Mutating a minibinder against a Halomonas HEAT repeat-containing protein

Target sequence: MSLQALLNTSVSDAQISLEGMLREHPARAARTAIDLLEVLRKREGASVRRKMAATILRKAAKALEVEA

Starting binder sequence: MSSNLSPKAIAAIGIIGAVAIILKKQAKNDDDGRLTRREARRVRREARRIMDRYVRLAYRAARRRSRREAREVRRFHEEHRRDVEDYLESVVA

The two are predicted to dock like this:
């Protein structure tokens, strides 16, 4: 499921899809989280809050990439 | 995923999931991505549940390999859990 499809579904359906993705496709889940940051970037512009989230995701994704 | 994940990679799944839960809630709000205190408590509970689930799996896997790896999983988790909590606090209205 693409990020845009995830964002266009209901909150309940989107939550189920993300949880399923985390369980079955961890690397794709990380990409989806990064894409969610891009949605927020468009709404908020640059912010310290987004840098904090991006840093966390980048560090966690590096741990996955080393093992994949 | 068919390959065996390292213990640290397993813990990383929990961290990514926690951040994704927070970001999804922010993206759903019509505000500037801020969360009410009630929303933050609910999101924190869900984020902690996912992080705790995956760190337990990661620690179990790491302990079977070595004590050093178990310590690394615990350190990785504590550092990133703190970062996730700090981020969540930064988006509370």
């Amino acid at each position: 499921m693409s990020l845009q499809a995830l964002l266009n579904t209901s909150v309940s359906d989107a939550q189920i899809s993300l949880e399923g993705m985390l369980r079955e496709h961890p690397a794709r889940a990380a990409r989806t989280a990064i894409d969610l940051l891009e949605v927020l970037r468009k709404r908020e512009g640059a912010s310290v809050r987004r840098k904090m989230a991006a840093t966390i995701l980048r560090k966690a994704a590096k741990a996955l990439e080393v093992e994949a | 995923m068919s390959s065996n994940l390292s213990p640290k990679a397993i813990a990383a799944i929990g961290i990514i999931g926690a951040v994704a839960i927070i970001l999804k809630k922010q993206a759903k709000n019509d505000d500037d991505g801020r969360l009410t205190r009630r929303e933050a408590r609910r999101v924190r509970r869900e984020a902690r549940r996912i992080m705790d689930r995956y760190v337990r799996l990661a620690y179990r896997a790491a302990r079977r390999r070595s004590r050093r790896e178990a310590r690394e999983v615990r350190r990785f988790h504590e550092e990133h859990r703190r970062d996730v909590e700090d981020y969540l606090e930064s988006v509370v209205a």

All structures and outcomes here are computed predictions, not measurements.

Step 1. The binder's I15, in helix 1, rests on target A60, and its loop residue G33 grazes target E44. Bearing I15->F and G33->A, the binder is predicted to bind less strongly. No reliable pose emerges, so the cause is unclear, though the phenylalanine ring may be too bulky here. The starting design stays.

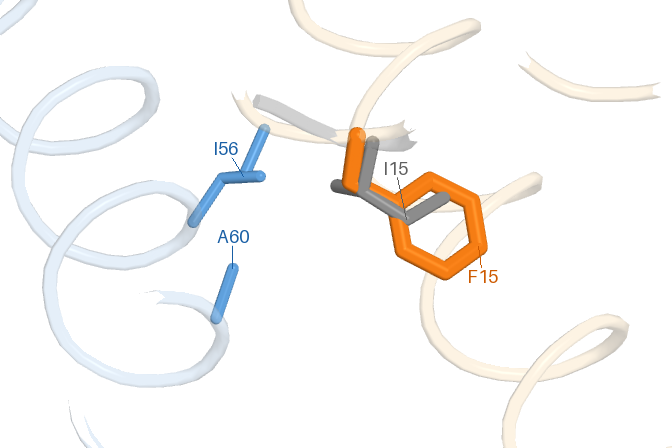
I15->F overlaid on the earlier pose near target I56 and A60, with the old side chain gray, the new one orange and target residues blue. These views use one predicted model apiece and draw its polar contacts as dashes; only those that persist from model to model count as bonds in the text.

Step 2. The binder's K24, in helix 1, touches target A14 and hydrogen-bonds to the backbone of target V11, while H80, in helix 3, lies against target K59. With K24->A and H80->R, the binder is predicted to outperform the starting design, and both mutations carry forward. Binder I16 gains target L22 and binder S90 gains target M52. Yet A24 makes only faint contacts, R80 puts a positive charge beside K59, and binder E79 loses its salt bridge to that lysine, so the contacts do not readily explain the gain.

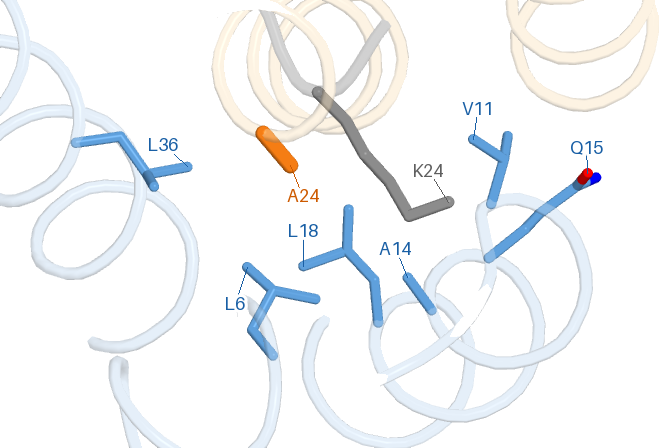
K24->A among target L6, V11, A14 and L36.

Step 3. The binder's A27 forms a backbone hydrogen bond with target R43, and V91 touches target R49. The A27->N, V91->L form is predicted to grip less tightly than the best design so far. L91 keeps its partner, but N27 bonds to the backbone of target L7 instead, and binder Q26 loses target L40. The end of helix 1 may be less well seated.

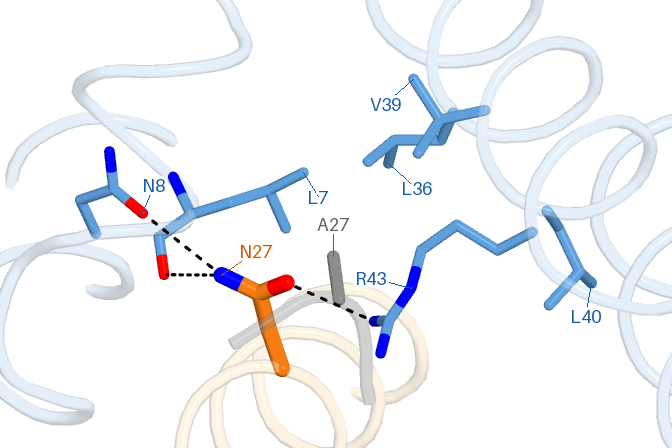
A27->N near target L7, L40 and R43.

Step 4. The binder's L23 nestles among target A33, L36, L37 and L40, and D83 touches target I56. For L23->N with D83->N, predicted binding is sharply down. The complex cannot be modelled with confidence. Asparagine 23 is the likelier culprit, since burying an amide among hydrocarbon side chains costs hydrogen bonds to water.

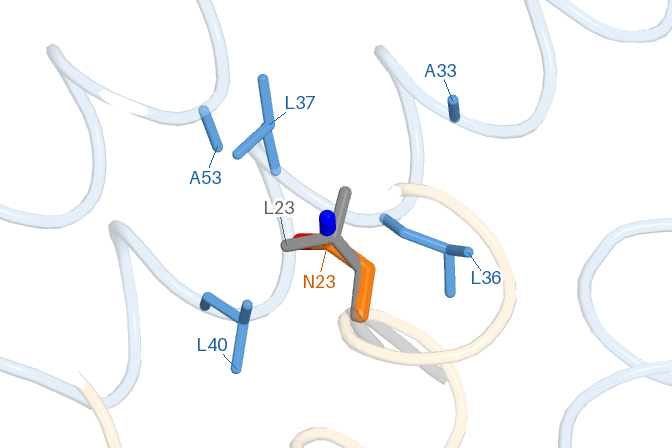
L23->N overlaid on the earlier pose, with target A33, L36, L37 and L40.

Step 5. In helix 2, the binder's E46 contacts target V11 and Q15, while Y54 brushes target E19, L22 and R23. Predicted binding under E46->V and Y54->E is severely impaired, with no dependable pose. Valine may be too short to reach Q15, and the new glutamate could repel E19.

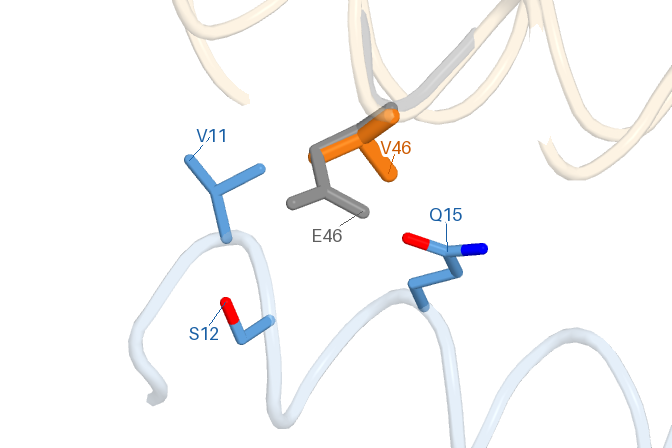
E46->V overlaid on the earlier pose, with target V11, S12 and Q15.

Step 6. The binder's I13 sits against target L22, P26 and L64, its R34 lies near the like-charged target R49, and its own R49 skims target Q15. Bearing I13->D, R34->F and R49->Q, the binder is expected to bind far less strongly. Its placement becomes uncertain. Forcing aspartate's charge into a hydrophobic patch probably outweighs any relief from removing R34.

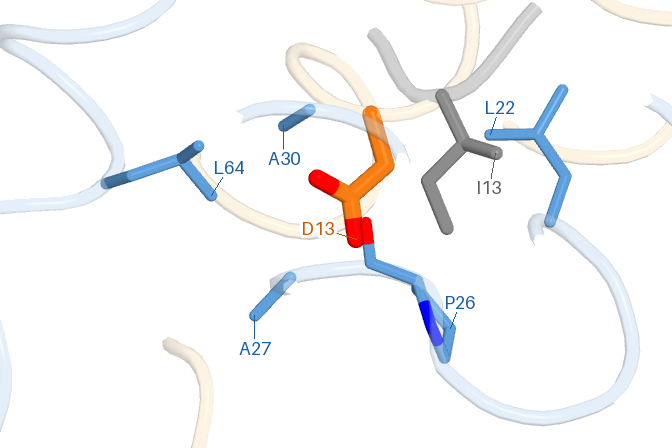
I13->D near target L22, P26 and L64.

Step 7. The mutations L23->Y, E46->Q and Y54->W alter binder residues facing the target's L36 patch, Q15 and L22, respectively. This binder is predicted to underperform the best design so far. Q46 hydrogen-bonds to Q15 and W54 leans on L22, but Y23 leaves target A33, L36 and L37, touching L7 and L40. Binder A27 also loses its bond to target R43. The ring probably does not fit where leucine did.

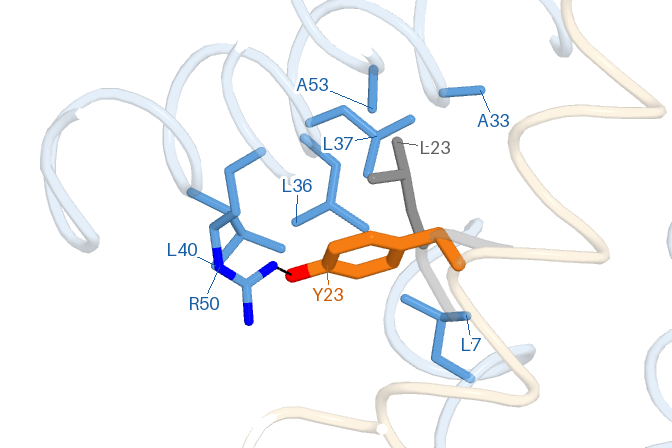
L23->Y with target L7, A33, L36, L37 and L40.

Step 8. The binder's I16 contacts target L22, A30, L57 and A60, A27 bonds to target R43, and Y87 covers target R49, M52 and A53. The I16->T, A27->W, Y87->E form is predicted to grip far less tightly, and no trustworthy pose results. Threonine and glutamate both remove nonpolar surface, and tryptophan may crowd the helix end, so any of them could be responsible.

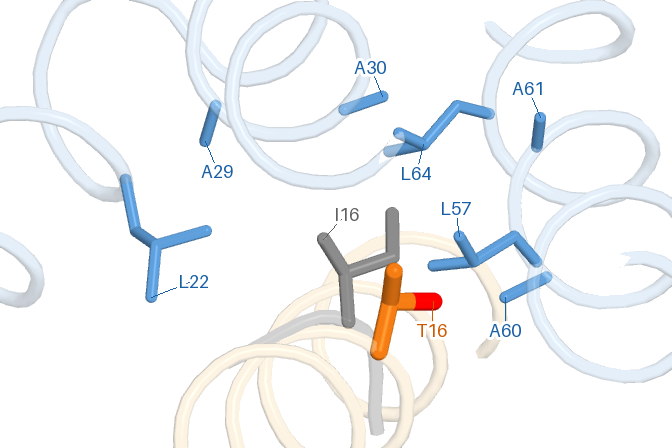
I16->T overlaid on the earlier pose, with target L22, A30, L57 and A60.

Step 9. The binder's A12 meets target A60, and V91 meets target R49. For A12->W with V91->Y, computed binding is steeply down, without a credible pose. Alanine facing alanine suggests closely approaching helices, which would leave little room for tryptophan.

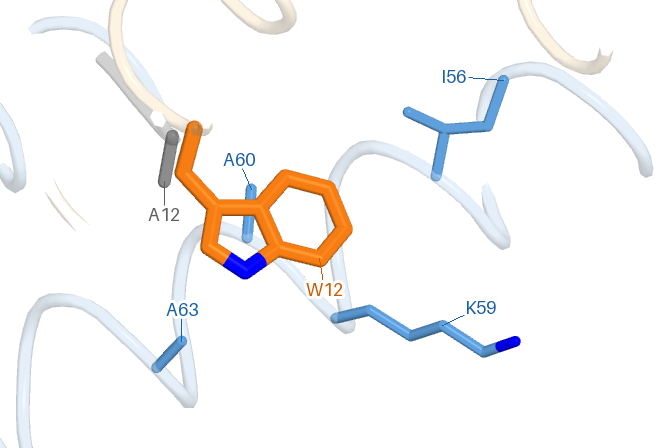
A12->W beside target K59, A60 and A63.

Step 10. The binder's L5 touches target E67, I50 rests on target E19, and D86 just reaches target M52. Predicted binding under L5->M, I50->D and D86->E is greatly impaired, and the pose is unresolved. The least conservative mutation, I50->D, plausibly sets up repulsion with E19.

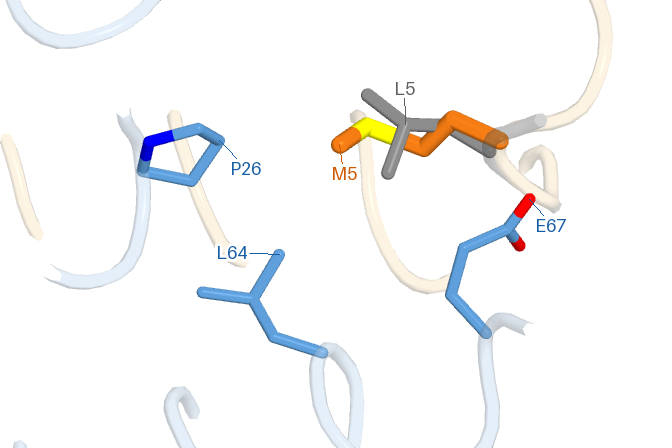
L5->M overlaid on the earlier pose, with target P26, L64 and E67.

Step 11. Next come I16->V, R80->W and D86->Y, at binder positions facing the target's L57 and A60 patch, K59 and M52, respectively. Bearing these, the binder is predicted to bind less strongly. Y86 settles on M52, but W80 hardly reaches K59. V16 touches target L22, A29 and A30 while losing L57 and A60, which suggests that valine is too short to span the patch.

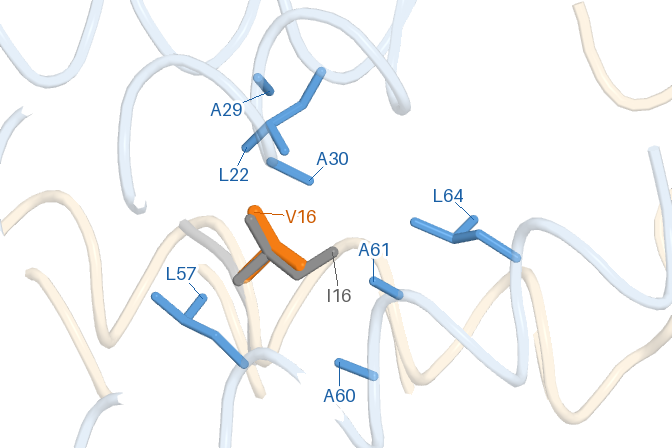
V16 of I16->V among target L22, A29, A30, L57 and A60.

Step 12. The binder's G17 grazes target L18 and L22, and L23 fills the patch around target L36. Its K28 touches target L7 and bonds to the backbone of target T9. With G17->I, L23->Q and K28->E, the binder is expected to underperform the best design so far. I17 gains packing on target Q15 and L18, but Q23 retains only target L40, and E28 loses the bond. Glutamate cannot donate hydrogen bonds as lysine does, and the losses probably outweigh the added packing.

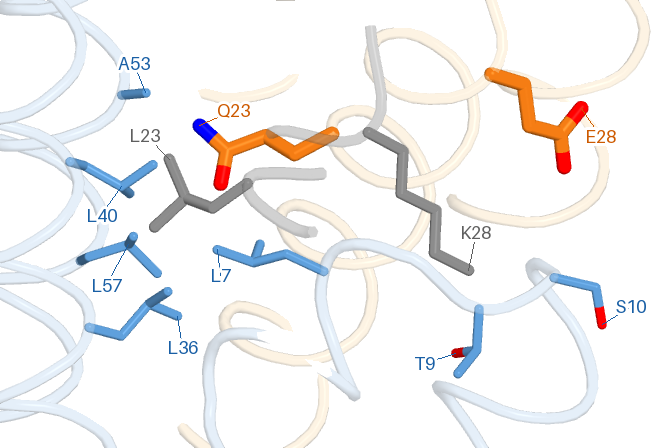
L23->Q and K28->E with target L7, T9, L36 and L40.

Step 13. The binder's S6 has no lasting target contact, A27 bonds to target R43, and E46 touches target V11 and Q15. The S6->Y, A27->E, E46->Y form is predicted to grip much less tightly. With no reliable pose the cause stays open, though this is again a losing variant with a larger residue at 27.

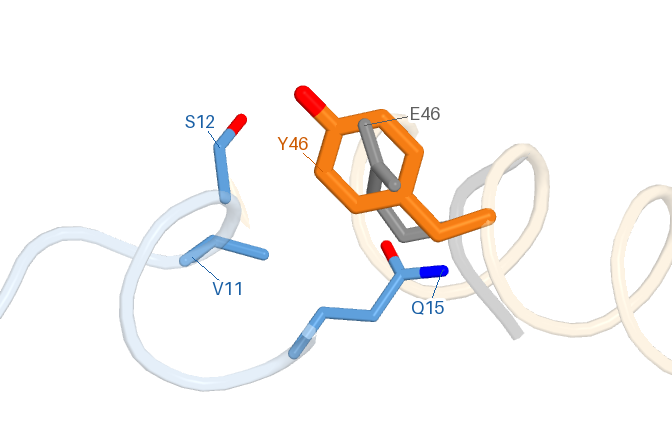
E46->Y overlaid on the earlier pose, with target V11, S12 and Q15.

Step 14. The binder's M1 touches target R23, E46 lies against target V11 and Q15, and E78 makes no stable contact. For M1->S, E46->R and E78->R, predicted binding is sharply up, and all three carry forward. R46 hydrogen-bonds to Q15, binder K28 adds bonds to the backbone of target L6 and L7, and binder I16 trades target L57 for A29. S1 and R78 make little or no contact. The added hydrogen bonds may help, but Q46 also bonded to Q15 in a losing variant, and no mutation can be credited alone.

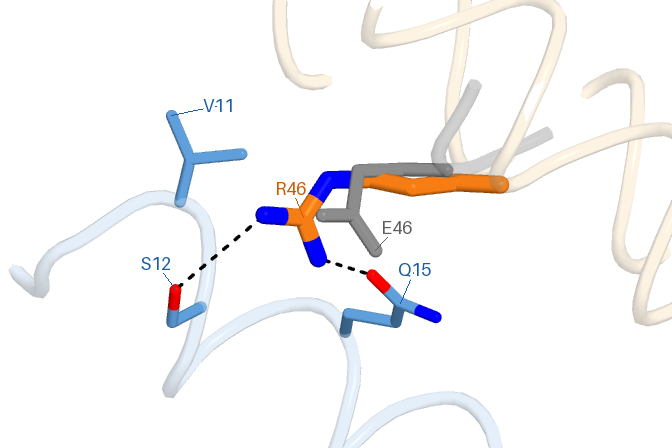
E46->R with target V11, S12 and Q15.

Step 15. The binder's I13 contacts target L22, P26 and L64, while loop residues D30 and G33 skim target R43 and L40, respectively. Predicted binding under I13->L, D30->E and G33->H is greatly impaired relative to the new best design. L13 and E30 keep their partners, H33 has none, and binder I16 and L23 lose target A29 and A33, respectively. These modest shifts hardly explain the drop, though the loop may need glycine's flexibility, as step 1 also hints.

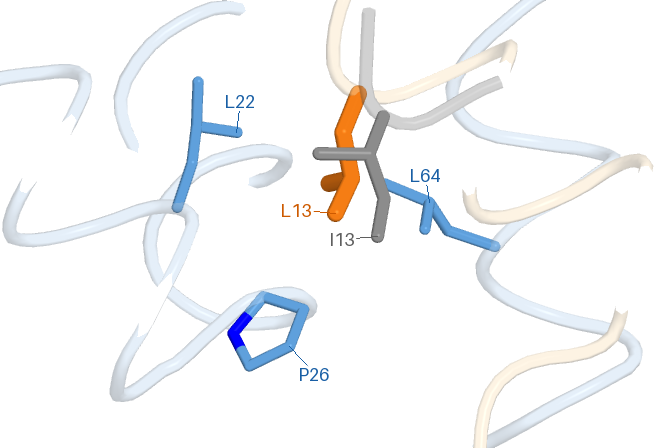
I13->L against target L22, P26 and L64.

Step 16. The binder's A9 and I13 both touch target L64, and I13 also reaches target L22 and P26. Bearing A9->R and I13->S, the binder is predicted to bind far less strongly. It adopts a different pose, with R9 finding no steady partner and S13 only brushing target A27 and L64. Losing this hydrophobic anchor probably unseats helix 1.

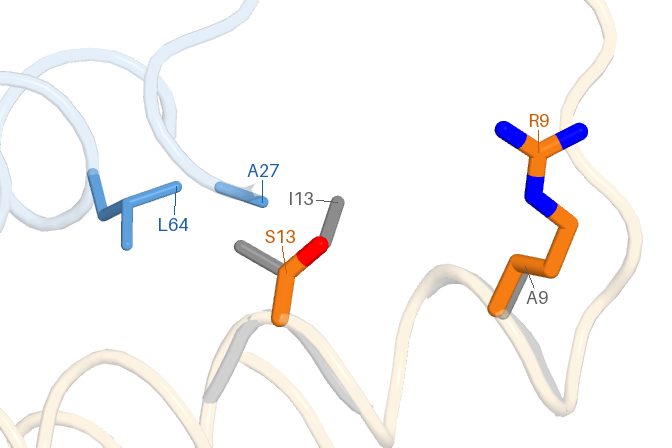
I13->S and A9->R near target A27 and L64, with the old binder overlaid on the new pose.

Step 17. The binder's L23 touches target A33, L36 and L37. Its R53 lies near target R23 and its R80 against target K59, both like-charge pairings. With L23->F, R53->V and R80->Q, the binder is predicted to fall far short of the best design so far, despite removing those pairings. The pose shifts: F23 meets target L36, L40 and R50, and binder I15 loses target A60. As with tyrosine, a ring at 23 seems to fit poorly.

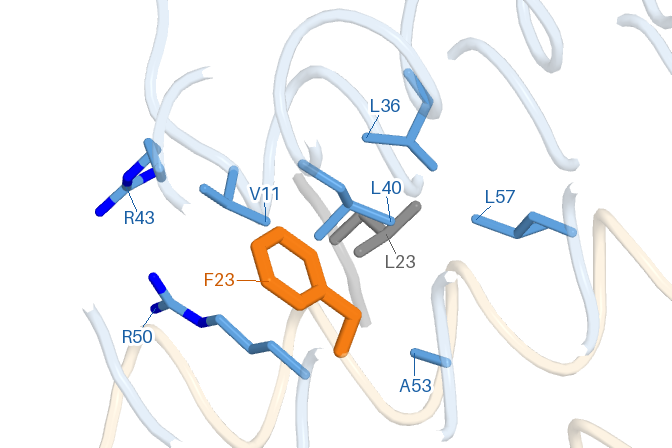
L23->F with target L36, L40 and R50.

Step 18. The binder's R46 hydrogen-bonds to target Q15, and I50 rests on target E19. The R46->K, I50->M form is expected to grip far less tightly. K46 still touches Q15 but bonds to target S12 instead, while M50 extends to target L22. Positive charge at 46 does not suffice in this pair, so arginine's hydrogen-bonding geometry or isoleucine's shape may matter.

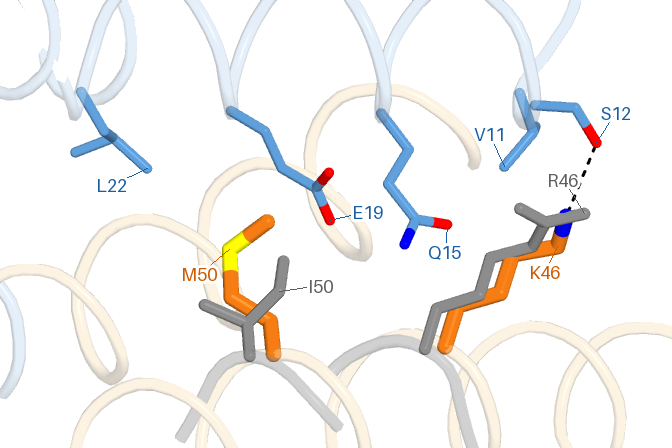
R46->K and I50->M with target S12, Q15, E19 and L22.

Step 19. In helix 3, the binder's F76 touches target A63, and Y87 covers target R49, M52 and A53. For F76->P with Y87->A, computed binding is steeply down, and no convincing pose remains. Both aromatic contacts are stripped away, and proline probably disrupts the helix.

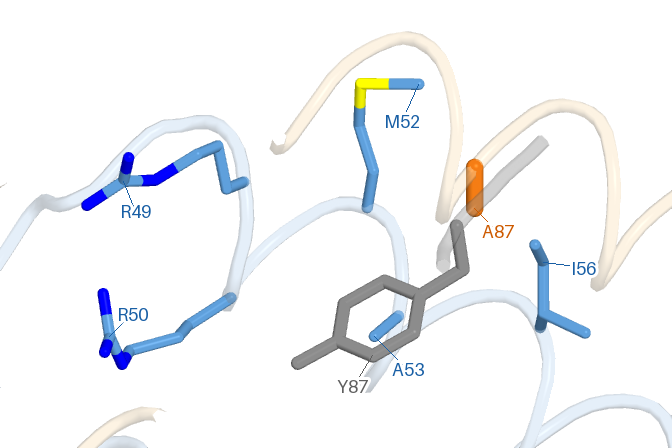
Y87->A overlaid on the earlier pose, with target R49, M52 and A53.

The best design overall comes from step 14. It carries M1->S, K24->A, E46->R, E78->R and H80->R, and is predicted to bind far better than the starting design, with a confidently modelled interface.

Final binder sequence: SSSNLSPKAIAAIGIIGAVAIILAKQAKNDDDGRLTRREARRVRRRARRIMDRYVRLAYRAARRRSRREAREVRRFHRERRRDVEDYLESVVA

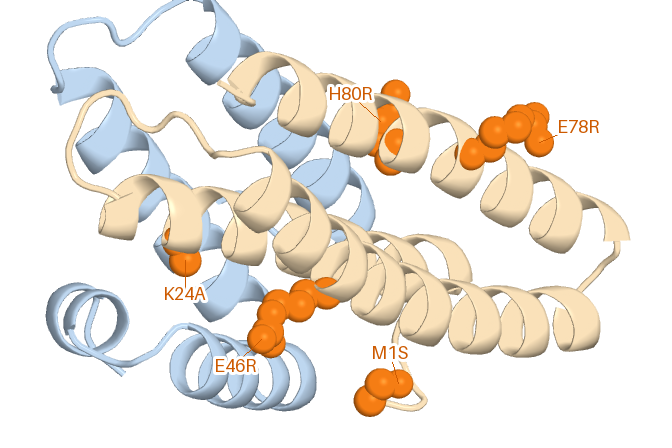
The final complex, with the target pale blue, the binder pale orange and side chains that differ from the start as orange spheres.

The predictions favor a closely fitted hydrophobic face on binder helix 1, although no mutation was tested alone. That means isoleucine at 13 against target L22, P26 and L64, isoleucine at 16 between target A30 and A60, and leucine at 23 against target A33, L36 and L37. Small alanines suit binder positions 9, 12 and 27. Helix 3 adds aromatic contacts, with F76 on target A63 and Y87 across target R49, M52 and A53.

At the edge, the predictions favor hydrogen-bond donors: binder K28 for the target backbone at L6, L7 and T9, and binder R46 for target Q15, alongside isoleucine at 50. They disfavor polar or charged residues in the hydrophobic patches, rings at binder positions 12, 15 and 23, and replacing binder G33. Like-charge neighbors appear tolerable, and removing them never accompanies a predicted gain.